# Mutating an antibody Fv against a *Shouchella* helix-turn-helix transcriptional regulator

Target sequence: MNKVKIRLKDPEQLKLILIKSGLSQSALAKKASTSPAYVNQILNGVKNPGPKMAKALADALDLGFDDIFFIENVS

Starting Fv, with each chain numbered sequentially: VH: QVQLVQSGAEVKKPGSSVKVSCKASGGTLRNLSLSWVRQAPGQGLEWMGRIAQLFGLLNYAQKFQGRVTITADKSTSTAYMELSSLRSEDTAVYYCARFGKPDSPFGEDSETNVWGQGTAVTVSS VL: DIQMTQSPSSLSASVGDRVTITCRASQSILDDVSWYQQKPGKAPKLLIYAADNLDSGVPSRFSGSGSGTDFTLTITSLQPEDFATYYCQQRLSSSVTFGQGTKVEIK

Backbone model:
């Protein structure tokens, strides 16, 4: 089975939107029931979220998974 | 809680356009993703498209691509759906809706599933 | 687009019956299924989100299950007020889709 990773489509654009909206990484983490440190690691590409965490982050933004994430096959 | 209030019923002729409004009260549309769903008489729910203005996202169902235009006005917290080149099969109730999760961890945020009351549009000669 | 195939299209049942409605997605949608109840002349009302979580105020006789592609809504003891049409929904993709609906009629 091919290994898959879940990545942000446009990490820099998302960071800019959070800044302009006043929705902090801490607020996003609370909405997704996770820590601010983990959200920061995902936004900076240090960690790839699993399917449930990716969905929770998208839900916290009132978006669908495909709006902000994509699945990358890594062989 | 956010409430979605829609404009009133309309009767239209084939070939014309209709523009339905959806005003958010108790919150703003800037931070909200808002969808349009229609339901023809005796038929199921049909998603038409959505706008997530904060993220610059606008998506239309393929069936309506080219005929539907969804917009939002930040200053009035009002979204609009315009359907052009109307035909008799466009006779339906049109809803605006927000598909947020009910148990959002945001305290004062309106992260609820909310539907407007519906707008009946009749297309007839 | 992710197709949501709902069955049956209609059913008739007596008060007290157990009712099961199924929804199948054309591809995996994780647990991203919501179930709605709609009564004539009304907007749909959310019952279940994320496959198996009851919305606030929804009676415990309603339950949801499933993951991936196959999902069910169950009413364990049908009541007269449960006469309605039920819809499943996915929002995993940027294009939201609904099942075709299941009309539940009380005998």
């Amino acid at each position: 089975m091919n290994k898959v990773k879940i990545r942000l489509k446009d990490p820099e654009q998302l960071k800019l939107i959070l800044i302009k909206s006043g929705l902090s990484q801490s607020a996003l983490a609370k909405k997704a029931s996770t820590s601010p440190a983990y959200v920061n690691q995902i936004l900076n590409g240090v960690k790839n979220p699993g399917p449930k965490m990716a969905k929770a982050l998208a839900d916290a933004l009132d978006l669908g998974f495909d709006d902000i994430f994509f699945i990358e096959n890594v062989s | 809680q956010v409430q979605l209030v829609q404009s009133g019923a309309e009767v239209k002729k084939p070939g014309s356009s209709v523009k339905v409004s959806c005003k958010a009260s108790g919150g703003t549309l800037r931070n909200l993703s808002l969808s349009w769903v229609r339901q023809a008489p005796g038929q199921g729910l049909e998603w038409m498209g959505r706008i997530a203005q904060l993220f610059g996202l606008l998506n239309y169902a393929q069936k309506f691509q080219g005929r539907v235009t969804i917009t939002a006005d930040k200053s009035t917290s009002t979204a609009y759906m315009e359907l052009s080149s109307l035909r008799s099969e466009d006779t339906a109730v049109y809803y605006c809706a927000r598909f947020g999760k009910p148990d959002s961890p945001f305290g004062e945020d309106s992260e609820t599933n909310v539907w407007g009351q519906g707008t009946a549009v009749t297309v007839s000669s | 687009d992710i197709q949501m195939t709902q069955s049956p299209s209609s059913l008739s049942a007596s008060v007290g019956d157990r009712v099961t409605i199924t929804c199948r997605a054309s591809q995996s949608i994780l647990d991203d299924v919501s179930w709605y109840q709609q009564k004539p002349g009304k907007a749909p009302k959310l019952l279940i989100y994320a496959a198996d979580n009851l919305d606030s105020g929804v009676p415990s006789r309603f339950s949801g299950s499933g993951s991936g592609t196959d999902f069910t809504l169950t009413i364990t003891s049908l009541q007269p007020e449960d006469f309605a049409t039920y819809y499943c929904q996915q929002r995993l993709s940027s294009s939201v889709t609904f099942g075709q609906g299941t009309k539940v009629e009380i005998k």

All structures and outcomes described here come from computed predictions, not from measurements of binding.

## 1. VH S33G

The VH S33G mutant had weaker predicted binding than the starting design. In CDR-H1, S33 had packed against target D62 and hydrogen-bonded to it through its backbone. Glycine keeps that backbone, so lost packing or added flexibility may have been responsible, but the mutant could not be placed reliably.

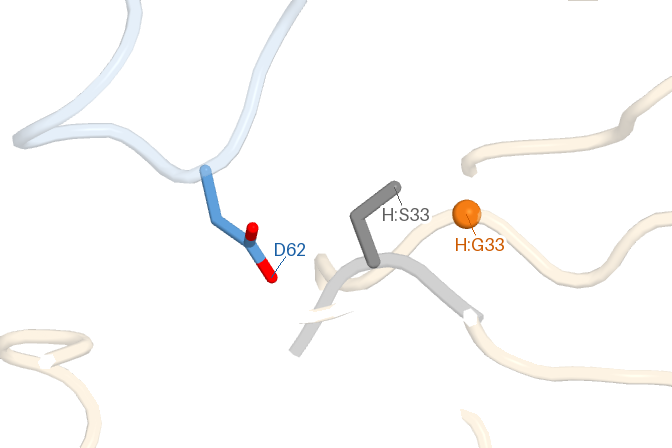
VH S33G beside target D62, with the old side chain gray, the new one orange and target residues blue, as in all close-ups. Dashes in these pictures mark polar contacts in a single prediction; the text follows the consensus of the predictions, so the two can differ.

## 2. VH S104D and VL L92Y

Together, VH S104D and VL L92Y weakened predicted binding. S104 in CDR-H3 had only grazed target K31, while L92 in CDR-L3 had packed on target F65 and formed backbone hydrogen bonds with F65 and D66. No dependable model emerged, and neither mutation could be singled out.

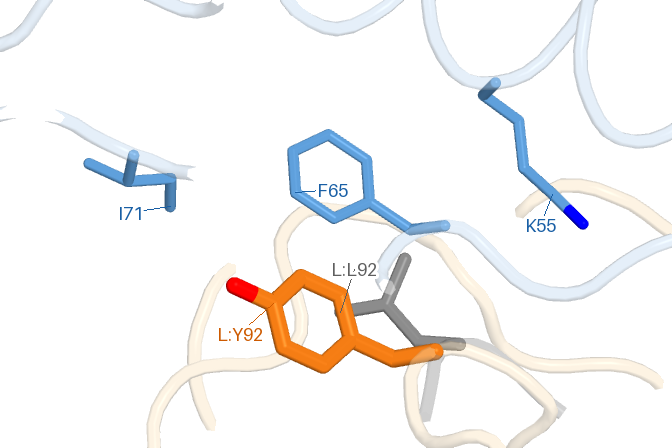
VL L92Y with target K55, F65 and I71.

## 3. VH P105E

Predicted binding fell with VH P105E. The CDR-H3 proline had rested against target K31. Glutamate might have paired with that lysine, but the mutant's position was too uncertain to show any such contact.

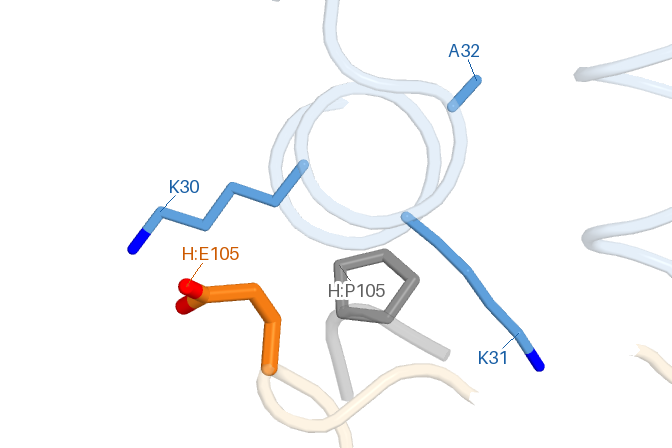
VH P105E with target K30, K31 and A32.

## 4. VH F55I and VH P105Q

Combining VH F55I with VH P105Q made predicted binding far weaker. F55 in CDR-H2 had covered a hydrophobic patch of target I17, L61 and L63, and P105 had touched target K31. The smaller isoleucine may have covered the patch poorly, although the paired mutations and an unreliable model left the cause open.

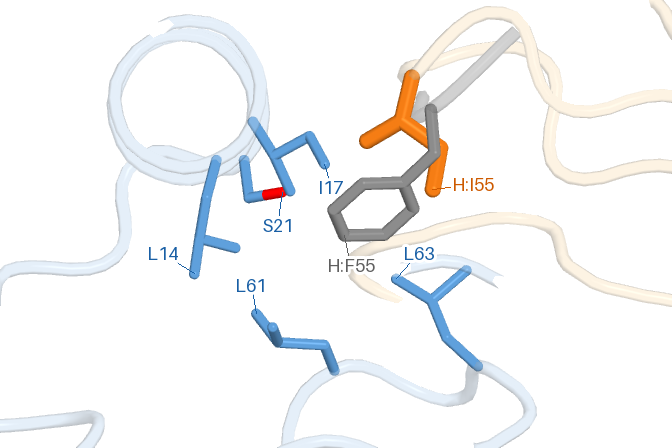
VH F55I with target L14, I17, S21, L61 and L63.

## 5. VL S94K

VL S94K gave weaker predicted binding. The CDR-L3 serine had hydrogen-bonded to target D67. Lysine offered a complementary charge, but no trustworthy arrangement was found, suggesting that a long side chain fitted poorly here.

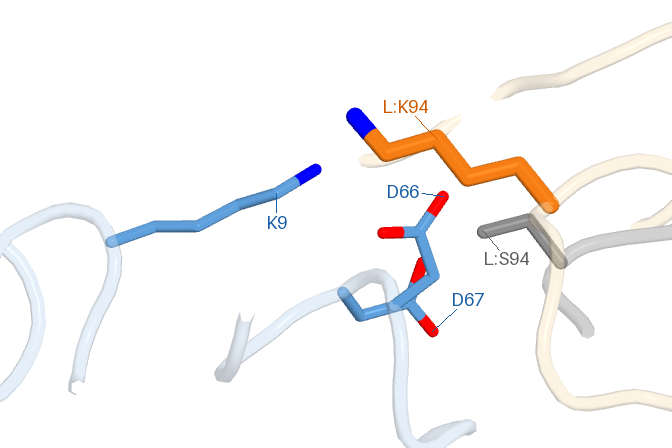
VL S94K with target K9, D66 and D67.

## 6. VH P105Y

With VH P105Y, predicted binding was stronger, and this mutant became the incumbent. Where proline had packed on target K31, tyrosine reached target L23 and A27 and made a backbone hydrogen bond with A60.

Neighboring contacts shifted too. VH K101 and S104 gained backbone hydrogen bonds to target D62 and K31, respectively, while VH S33 lost its bond to D62 and VH F106 left K31. The gain may therefore have reflected a resettling of the whole loop.

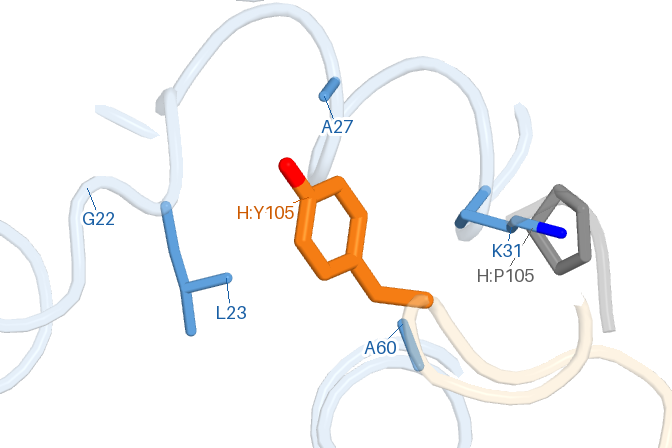
VH P105Y with target G22, L23, A27, K31 and A60, the old binder laid onto the new pose.

## 7. VL S94R

Against the new incumbent, VL S94R was predicted to bind more weakly. Serine's hydrogen bond to target D67 gave way to packing on D66, and the arginine lay near target K9. Repulsion from K9 could explain why both basic replacements fared poorly despite the nearby aspartates.

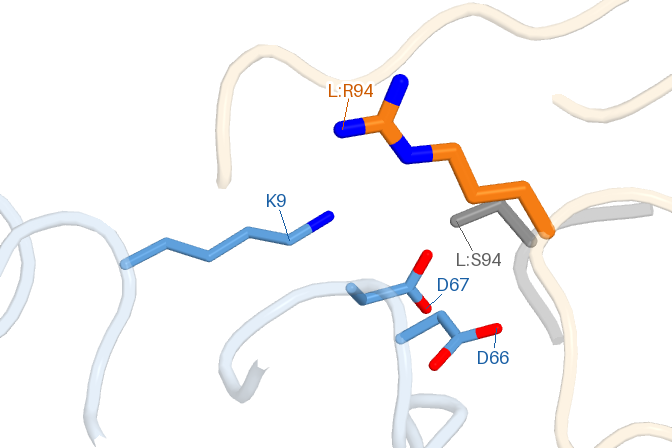
VL S94R with target K9, D66 and D67.

## 8. VH S104T

VH S104T also lowered predicted binding. Serine had packed on target A60 and D62 and made a backbone hydrogen bond to K31, whereas threonine only brushed K31 and D59. VH K101 and Y105 lost backbone hydrogen bonds as well, suggesting that the extra methyl group disturbed a closely fitted loop.

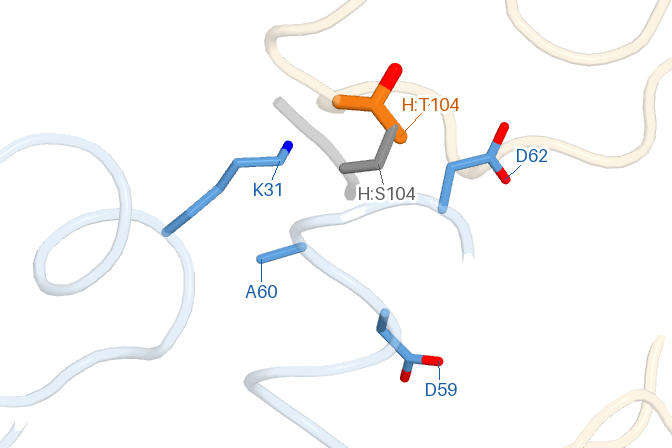
VH S104T with target K31, D59, A60 and D62.

## 9. VH S104D and VL S93G

Predicted binding was much weaker for VH S104D with VL S93G. Aspartate put a negative charge where serine had touched target D62, and glycine removed a side chain that had grazed target D66. Repulsion or added flexibility could have contributed, but the mutant could not be positioned with confidence.

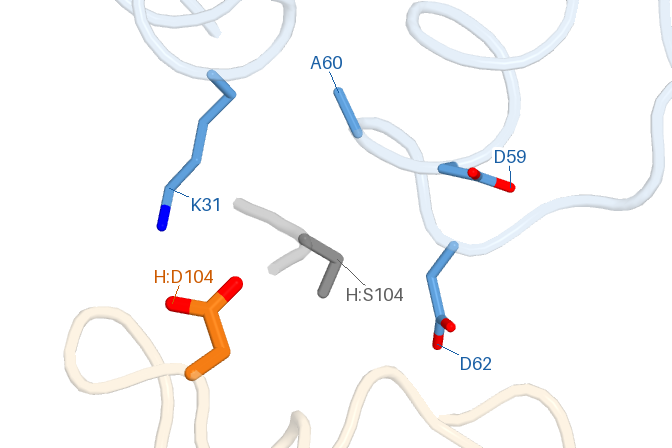
VH S104D with target K31, D59, A60 and D62, the mutant laid onto the earlier design's pose.

## 10. VL D32E and VL L92I

The pair VL D32E and VL L92I weakened predicted binding. In CDR-L1, glutamate gained a salt bridge to target K55 and escaped the aspartate's proximity to target D59. Isoleucine kept leucine's contacts with target F65 and D66 but lost its packing on K55. VH K101 and S104 also lost backbone hydrogen bonds, so the local improvement in charge was apparently outweighed.

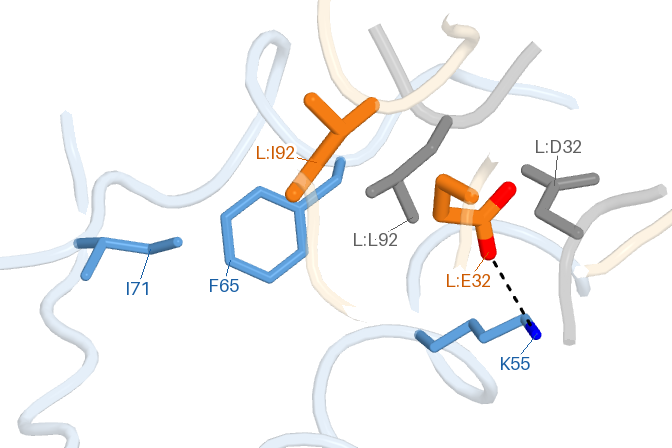
VL L92I and VL D32E with target K55, F65 and I71.

## 11. VH L57I

VH L57I left predicted binding about the same and was not retained. Both isomers packed on target L63 and D67, suggesting that this CDR-H2 site tolerated either shape. VL S94 lost its hydrogen bond to D67 without evident cost.

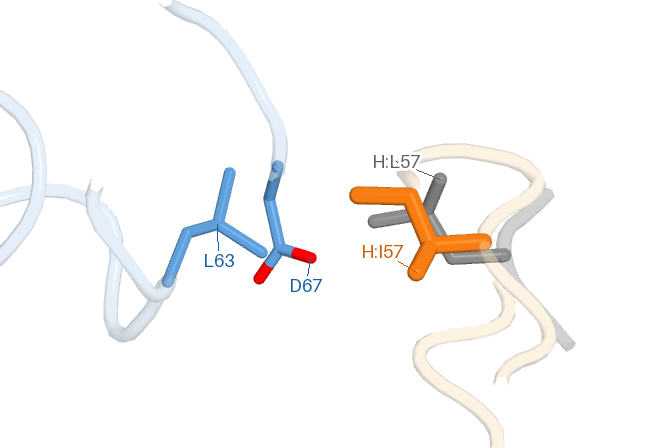
VH L57I with target L63 and D67.

## 12. VL D31V and VL D32R

A large drop in predicted binding followed VL D31V with VL D32R. D31 had formed a salt bridge with target K55, and D32 had packed on the same lysine. Turning this acidic part of CDR-L1 positive probably opposed K55, though no reliable structure was available to support that inference.

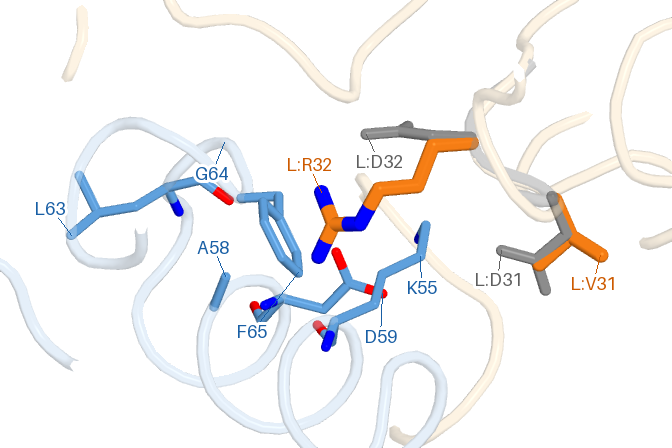
VL D32R and VL D31V with target K55, A58, D59, L63, G64 and F65, the mutant laid onto the earlier design's pose.

## 13. VH K101G

VH K101G resulted in weaker predicted binding. The CDR-H3 lysine, though near target K55, had formed a salt bridge with target D59 and hydrogen bonds with D62 and the L63 backbone. Glycine kept only a faint contact with D59, and VH S104 lost contacts too. The lysine seemed to anchor the loop.

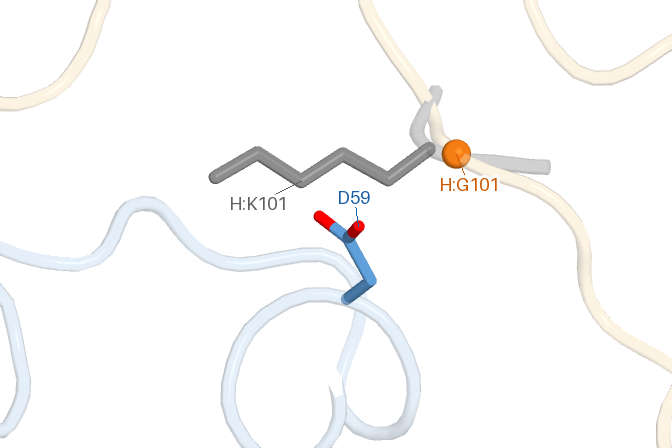
VH K101G with target D59, the old binder laid onto the new pose.

## 14. VH F55Y and VL L92V

Predicted binding was stronger with VH F55Y and VL L92V, which together gave the next incumbent. Tyrosine still packed on target I17 and L63, traded packing on L14 and L61 for K20 and S21, and hydrogen-bonded to K20 and the L61 backbone. Valine kept only leucine's packing on target F65. A ring with a polar tip plausibly suited the edge of the hydrophobic patch, but neither mutation was tested alone.

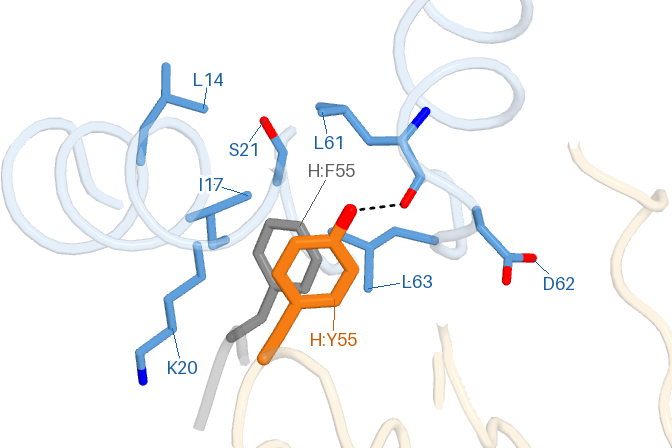
VH F55Y with target L14, I17, K20, S21, L61, D62 and L63.

## 15. VH Y105P

The reversion VH Y105P made little difference to predicted binding, so tyrosine stayed. In this incumbent it had packed on target L23 and K31. Proline instead packed on D59 and A60, with a backbone hydrogen bond involving K31. Tyrosine's earlier advantage apparently depended on the rest of the interface.

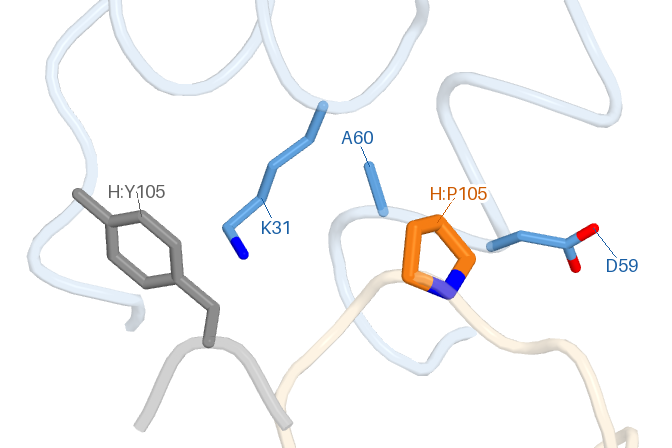
VH Y105P with target K31, D59 and A60, the old binder laid onto the new pose.

## 16. VH D103N

VH D103N strengthened predicted binding and was carried forward. The CDR-H3 aspartate had formed a salt bridge with target K31, whereas asparagine packed on K31 and hydrogen-bonded to its backbone. VH F106 regained packing on target L61, while VH N31 lost a hydrogen bond to target D62. An amide can donate to a backbone carbonyl, which may have seated the loop better than the ion pair had.

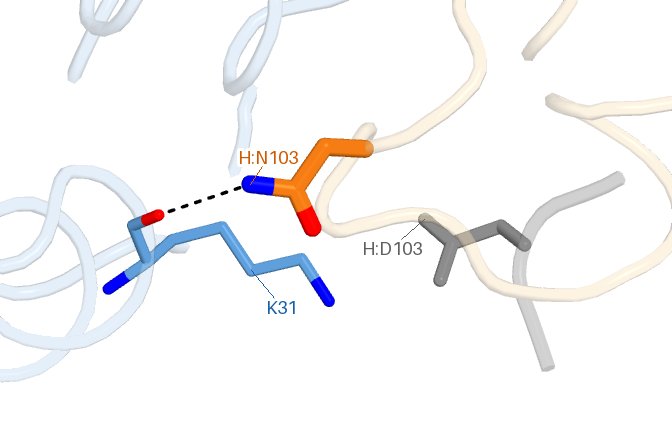
VH D103N with target K31, the old binder laid onto the new pose.

## 17. VH A52V

Predicted binding was essentially unchanged by VH A52V, and the incumbent stood. In CDR-H2, valine packed on target L63, which alanine had scarcely reached. Tyrosine and leucine in the same loop already touched L63, perhaps leaving little to gain.

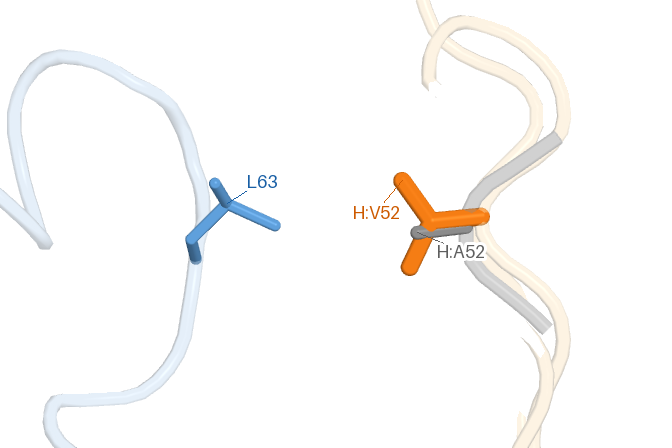
VH A52V with target L63.

## 18. VH G56D

VH G56D matched the incumbent closely in predicted binding and was not adopted. The CDR-H2 glycine had made no lasting target contact, whereas aspartate formed a salt bridge with target K20. Competition from water may have offset the benefit.

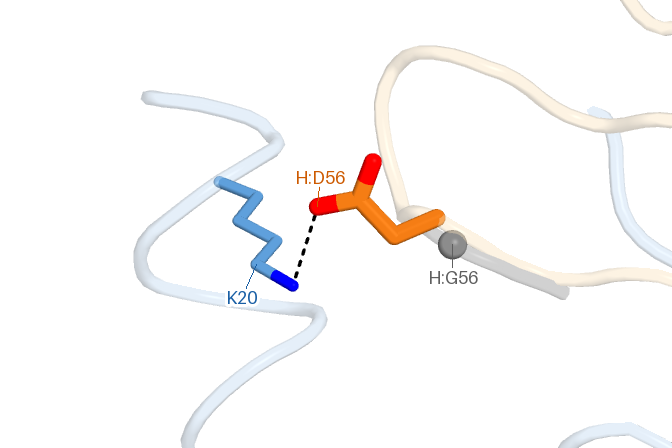
VH G56D with target K20.

## The final design and the target's preferences

The best design was mutant 16, carrying VH F55Y, D103N and P105Y and VL L92V. Its interface was modelled with confidence, and its predicted binding was far stronger than at the start.

Final sequence: VH: QVQLVQSGAEVKKPGSSVKVSCKASGGTLRNLSLSWVRQAPGQGLEWMGRIAQLYGLLNYAQKFQGRVTITADKSTSTAYMELSSLRSEDTAVYYCARFGKPNSYFGEDSETNVWGQGTAVTVSS VL: DIQMTQSPSSLSASVGDRVTITCRASQSILDDVSWYQQKPGKAPKLLIYAADNLDSGVPSRFSGSGSGTDFTLTITSLQPEDFATYYCQQRVSSSVTFGQGTKVEIK

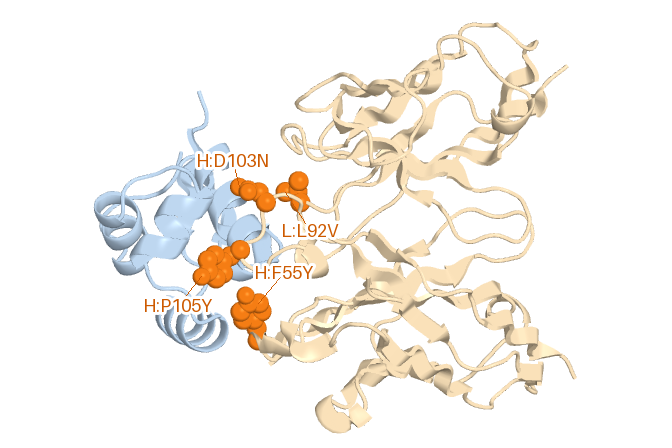
The final complex, with the target pale blue, the binder pale orange and side chains that differ from the start as orange spheres.

The predictions favored hydrophobic cover for target I17, S21, L61 and L63, supplied by aromatics at VH 55 and 106 and leucine or isoleucine at VH 57. The target's acidic residues were met by basic ones: VH K101 at D59, VH R98 at D62 and VH R50 at D67, although only K101 was tested. Near target K31, the preferred CDR-H3 had a neutral amide at 103, a small serine at 104 and tyrosine at 105, where proline eventually served equally well.

On the VL side, the models favored acidic residues at 31 and 32 near target K55, an aliphatic residue at 92 beside target F65, and serine at 94 by target D66. They disfavored glycine at VH 33 or 101, threonine at VH 104, glutamate at VH 105, long basic side chains at VL 94, and a positively charged CDR-L1 facing target K55. An added salt bridge alone was no assurance of stronger predicted binding.